Designing an antibody Fv against a bacterial NADH-quinone reductase

An aspartate on a short helix, a turn away from a pair of glutamates, marked the middle of this site on NADH-quinone reductase from Gammaproteobacteria. All structures and binding effects here were computed predictions, not measurements.

Target sequence: MNLQIISLEGQTYLVNTIDENGVHPLEDRNKRPMQFHCLEEIKDYLNPRAYDEVWLEQRTPYEEMCGLGDDTGPLRVQLHWS

Starting Fv: VH: QVQLQESGPGLVKPSETLSLTCTVSGFSISDYSRHWVRQAPGKGLEWLGVIYYSGYTYYNTPFTSRLTISVDTSKNQFSLKLSSVTAADTAVYYCARMPGGYFDHWGQGTLVTVSS VL: EIVLTQSPDFQSVTPKEKVTITCRASQSVGNRLHWYQQKPDQSPKLLIKHVSELESGIPSRFSGSGSGTDFTLTINSLEAEDAATYYCQQGSPRPATFGQGTKLEIK

Predicted structure:
Amino acid sequence: MNLQIISLEGQTYLVNTIDENGVHPLEDRNKRPMQFHCLEEIKDYLNPRAYDEVWLEQRTPYEEMCGLGDDTGPLRVQLHWS
Amino acid sequence: QVQLQESGPGLVKPSETLSLTCTVSGFSISDYSRHWVRQAPGKGLEWLGVIYYSGYTYYNTPFTSRLTISVDTSKNQFSLKLSSVTAADTAVYYCARMPGGYFDHWGQGTLVTVSS
Amino acid sequence: EIVLTQSPDFQSVTPKEKVTITCRASQSVGNRLHWYQQKPDQSPKLLIKHVSELESGIPSRFSGSGSGTDFTLTINSLEAEDAATYYCQQGSPRPATFGQGTKLEIK
């Protein structure tokens, strides 16, 4: 199981878990995506030993709308939490 | 070795501000969230709040108007200020770090007594 | 806020006995439940993290089980040094909360 952390504007982060069944947003009790304020907050919420890989992705308007960006840019960084 | 150590005055007058500092060694303060927990004499543990490296803080509901947690990364320290104290704030105060939802290392604790 | 309720509050025990302490959460915490030991005039010491993961240096007579809302700490063969107060804790969601504690004394 992998983590995908999505960095949004305004120091806001969303978290997805990724397994063989697909991509699953981390949600609050009201089924809304949980919002986090920094990477440390996410690390405190989750057991870092439960995940194989942790990826940080910076979301841009073009990537969200088109999905056609060049994959040579550094829009995705692996974090080493363990 | 990982170490956290609380320091500050052990006696505070009612209505004044309680102020403590936690000094850390053996790890970078930026790698773990920084928490304060207290324990009134003969009572259980009460979480006060957290500060993250980004400066974001979260305070337990009873303390939102009185509590300030801050960090000084150049000194590897973070601090606690609790304003307008009463006898109910008499407790042992601990600093602690959280690597994944649990507190793996605690300071030794410092007793703060609120008394005239 | 998640309330953790421990049982019993106090237990007087004989060495070599099996001791169980329960922790019930007011809402599901999944596996995010941790256990601490605290001796008089000492800081809490982490025993078990994530329900059943024994912290390094903790004797194997300590074990943990449960999921969701119901959790148990077990001491299989109590030793004299195990006389202490035990706390369960959850840290997610915030605020972090602790059980009220269970004090074990030696008969």

Binder residues carry HC or LC for the heavy or light chain, numbered sequentially along each, and unprefixed residues belong to the target. At the start, HC S33, HC M98 and HC G101 met that aspartate, D44, while HC R34 and LC R94 formed salt bridges with E40 and E41, respectively. Each round mutated the baseline, the best design up to that point.

In round 1, the binder with S to R at HC position 30 and Y to H at HC position 56 was predicted to roughly match the baseline, which was kept. HC residue 30 only grazed E40 either way, so the added positive charge gained no salt bridge. The histidine rested against H37 as the tyrosine had, suggesting that either ring could serve.

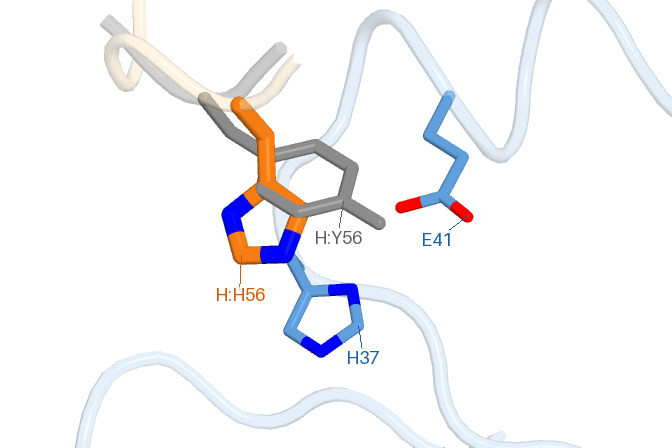
Y to H at HC position 56, with the old side chain gray, the new one orange, and target residues H37 and E41 blue. Each close-up shows one of several predicted models, with close polar atoms joined by dashes; the description keeps to bonds found in a majority of the models.

Round 2 changed R to S at LC position 94, and the variant's modelled grip was tighter than before. The arginine had packed against E41 and paired with its charge, whereas the serine made no lasting contact. LC S92 lost its hydrogen bond to the D44 backbone, but Y45 gained a hydrogen bond from LC R32 and packing from LC P93. A smaller side chain may have let the light chain settle around Y45, a fit apparently worth more than the salt bridge. This became the baseline.

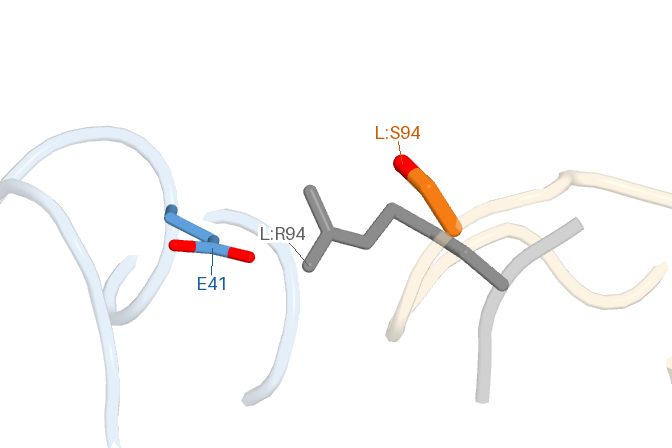
R to S at LC position 94, shown with target E41.

Round 3 combined S to G at HC position 33, M to R at HC position 98 and P to I at HC position 99, and the model suggested higher affinity. The glycine gave up the serine's hydrogen bond to D44, and the arginine packed against D44 as the methionine had. The isoleucine lay against K43, N47 and P48, where the proline had only skimmed the surface.

Elsewhere, the backbone of HC D31 hydrogen-bonded to K43, HC Y32 packed against K43, and HC H35 bonded to D44. LC H50 lost its packing with N47, and LC S92 its hold on Y45. The heavy chain seemed to sit more snugly along the helix, though no single mutation could be credited. All three were carried forward.

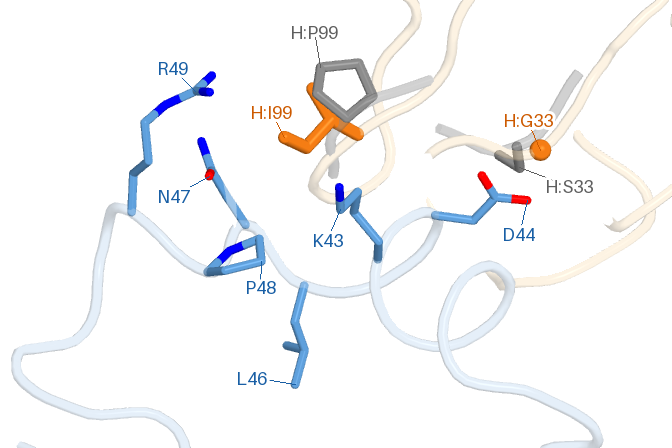
P to I at HC position 99 and S to G at HC position 33, overlaid near target K43, D44, N47 and P48.

As for round 4, R to M at HC position 98 with R to Y at LC position 32 was predicted to bind far more loosely, and was dropped. The methionine still lay against D44. The tyrosine kept the packing with Y45 but lost the arginine's hydrogen bonds to its backbone and side chain, and LC Q27 lost its bond to R29. Those polar losses offered a plausible cause, though either mutation could have contributed.

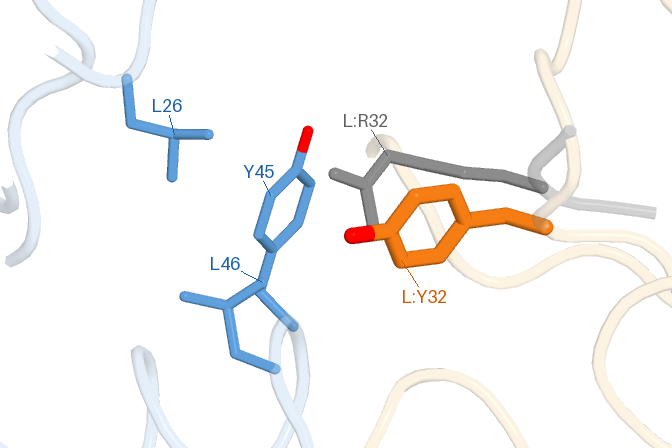
R to Y at LC position 32, shown with target L26, Y45 and L46.

In round 5, the binder with R to N at HC position 98, G to V at HC position 100 and S to W at LC position 92 fell far below the baseline in predicted binding and was discarded. Previously, the arginine had packed against D44, the glycine had bonded backbone to backbone with K43 and D44, and the serine had brushed Y45. The variant could not be placed reliably, so crowding by valine or tryptophan remained a guess.

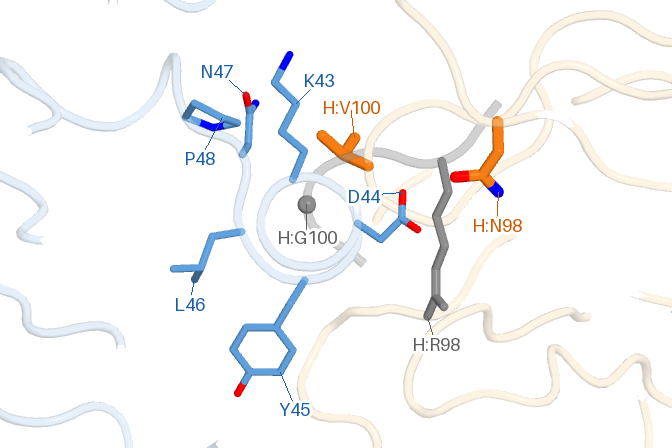
G to V at HC position 100 and R to N at HC position 98, shown with target K43 through P48.

Round 6 paired G to N at HC position 100 with R to F at LC position 32, and the computed grip was much looser. The asparagine kept the backbone bond to K43, lost that to D44, and took over packing against N47 and P48 from HC I99. The phenylalanine, whose ring has no hydrogen-bond donor, left Y45 for L46. HC Y32 came off K43, while LC P93 reached F36. Neither mutation was kept.

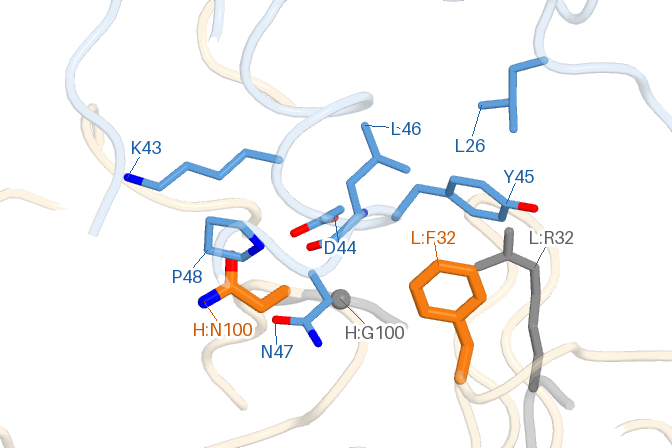
G to N at HC position 100 and R to F at LC position 32, shown with target L26 and K43 through P48.

For round 7, the model suggested that Y to F at HC position 32 with R to Y at LC position 32 lowered affinity, so the baseline stood. HC Y32 had packed against K43 and hydrogen-bonded to the S82 backbone, and the phenylalanine, lacking the hydroxyl, did neither. LC Y32 again offered Y45 packing alone. A new salt bridge from HC R98 to D44 and packing of HC S54 against C38 apparently did not compensate.

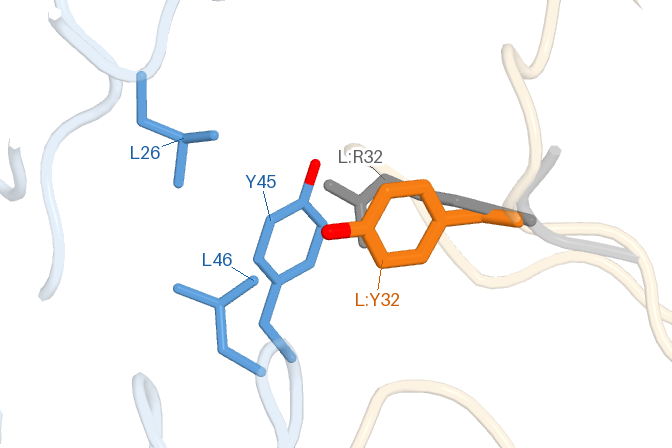
R to Y at LC position 32, beside target L26, Y45 and L46.

Round 8, with D to L at HC position 31, Y to K at HC position 52 and R to G at LC position 32, was predicted to bind far more loosely and was set aside. HC D31 had made a backbone bond to K43, and LC R32 had held Y45. HC Y52 had spread across C38, E40, E41 and D44, hydrogen-bonding to the last. Lysine might seem suited to that acidic patch, but no dependable structure emerged to show what any replacement did.

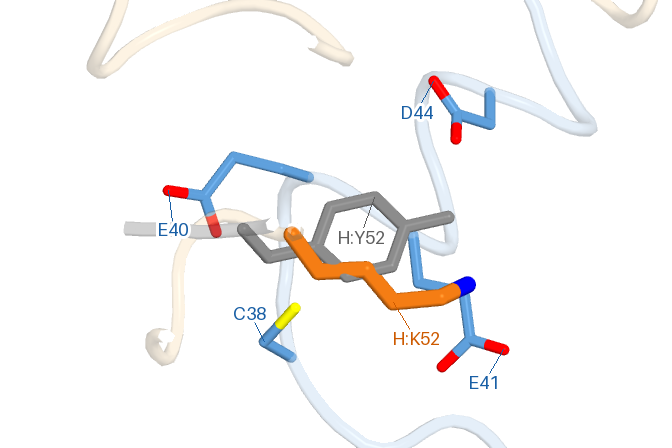
Y to K at HC position 52, overlaid near target C38, E40, E41 and D44.

In round 9, the binder with R to K at HC position 34 and Y to S at HC position 53 was predicted to outbind the baseline, and replaced it. The arginine had by then lost steady contact with the target, and the lysine restored a salt bridge to E40. The serine kept the tyrosine's backbone bond to E40 and added a side-chain hydrogen bond. An amine and a small hydroxyl both suit a carboxylate, which probably explained their joint gain.

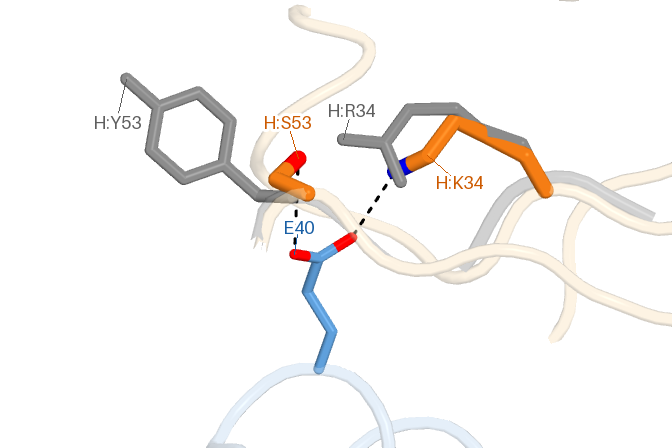
Y to S at HC position 53 and R to K at HC position 34, shown with target E40.

Round 10 changed I to T at HC position 29, and the modelled grip was about as tight as before. Both side chains scarcely reached E40, so the added hydroxyl probably had little to act on. The baseline kept its isoleucine.

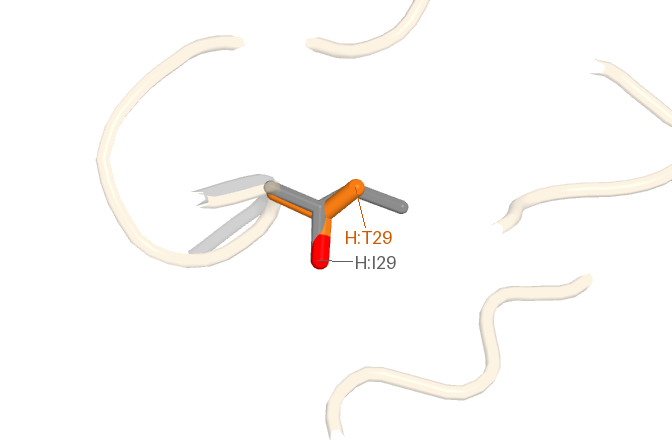
I to T at HC position 29, with no target residue near enough to draw.

In round 11, the model suggested that G to N at HC position 100 left affinity about where it was, and the glycine stayed. The asparagine preserved the backbone bonds to K43 and D44, packed against L46 and N47, and bonded to the N47 backbone. In exchange, HC I99 lost its packing with N47 and P48, and HC Y102 its bond to N47. This apparently even trade pointed to LC F32 as the likelier problem in round 6, although the baseline had since changed.

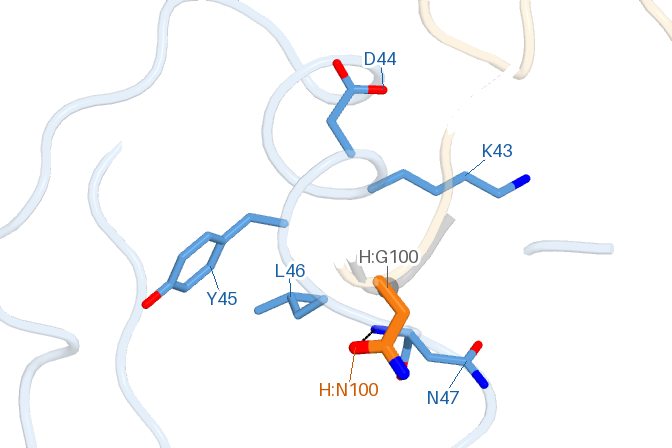
G to N at HC position 100, shown with target K43 through N47.

As for round 12, Y to H at HC position 52 with Y to Q at HC position 56 was expected to bind far more loosely, and was dropped. The tyrosines had covered the acidic patch and H37, respectively. With no trustworthy placement of the variant, lost aromatic packing was only an inference, and the cost could not be divided between them.

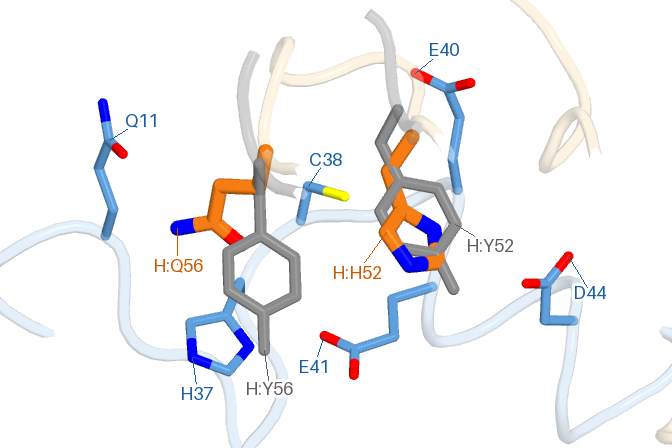
Y to H at HC position 52 and Y to Q at HC position 56, overlaid near target H37, C38, E40, E41 and D44.

In round 13, the binder with P to Y at LC position 93 roughly matched the baseline in predicted binding and was not adopted. The proline had rested on M34 and Y45, whereas the tyrosine lay against R29. LC R32 lost its bond to the Y45 side chain and HC S54 gained packing with C38, so the changes may have cancelled.

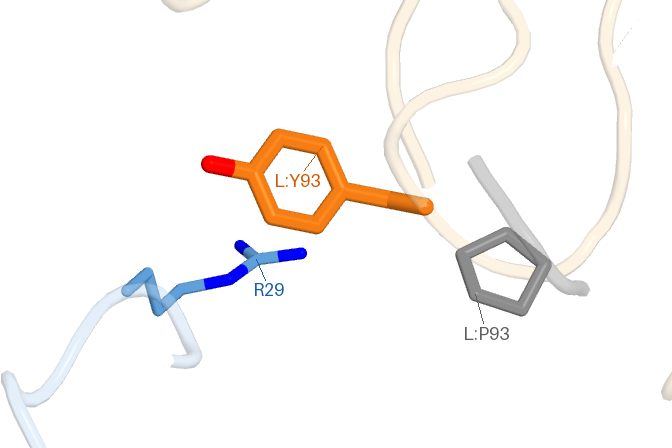
P to Y at LC position 93, overlaid near target R29.

Round 14 combined K to R at HC position 34, I to M at HC position 99 and R to Y at LC position 32, and the computed grip was much looser. HC R34 kept the E40 salt bridge, so the trouble probably lay elsewhere. The flexible methionine only brushed K43, D44 and N47, giving up the branched isoleucine's packing. The tyrosine again made no hydrogen bonds to Y45, and HC Y102 lost its bond to N47. The baseline stood.

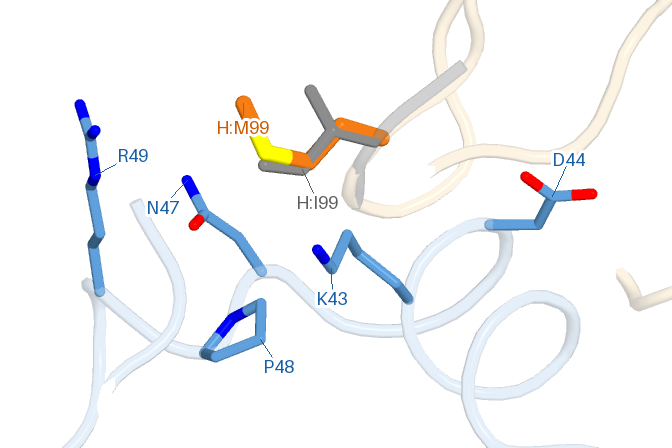
I to M at HC position 99, shown with target K43, D44, N47, P48 and R49.

For round 15, the model suggested that H to L at HC position 35, Y to L at HC position 52 and R to K at LC position 32 left affinity far lower, and none was kept. Leucine side chains cannot hydrogen-bond, and both positions let go of D44. The Fv sat differently, with HC L35 making no stable contact, HC L52 against target E53, and LC K32 leaving Y45 for a salt bridge with target D52. Conserving the charge had not preserved the contact.

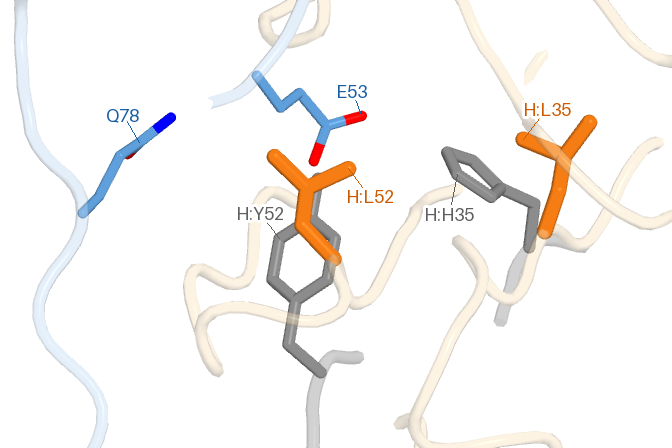
Y to L at HC position 52 and H to L at HC position 35, overlaid near target E53 and Q78.

The best design overall came from round 9 and carried HC G33, HC K34, HC S53, HC R98, HC I99 and LC S94. Its interface was modelled with confidence, and its predicted binding was far better than at the start.

Final Fv: VH: QVQLQESGPGLVKPSETLSLTCTVSGFSISDYGKHWVRQAPGKGLEWLGVIYSSGYTYYNTPFTSRLTISVDTSKNQFSLKLSSVTAADTAVYYCARRIGGYFDHWGQGTLVTVSS VL: EIVLTQSPDFQSVTPKEKVTITCRASQSVGNRLHWYQQKPDQSPKLLIKHVSELESGIPSRFSGSGSGTDFTLTINSLEAEDAATYYCQQGSPSPATFGQGTKLEIK

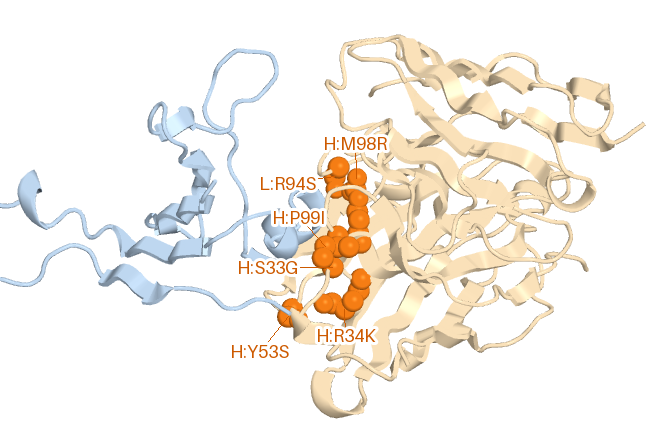
The final complex, with the target pale blue, the binder pale orange, and side chains that differ from the start as orange spheres.

The predictions favored a binder that surrounded the helix's acids with polar partners. D44 took hydrogen bonds from HC H35, the broad aromatic HC Y52 and the backbone at HC positions 100 and 101, while E40 suited a lysine at HC position 34 together with a serine at HC position 53. Packing came from a branched hydrophobe at HC position 99 and rings at HC positions 32 and 56. On the light chain, the predictions favored a small residue at LC position 94 and an arginine at LC position 32 to bond with Y45.

They disfavored every variant that replaced LC R32 or HC Y52, although neither was ever mutated alone. They also argued against relying on charge pairing by itself, since giving up the E41 salt bridge improved predicted binding.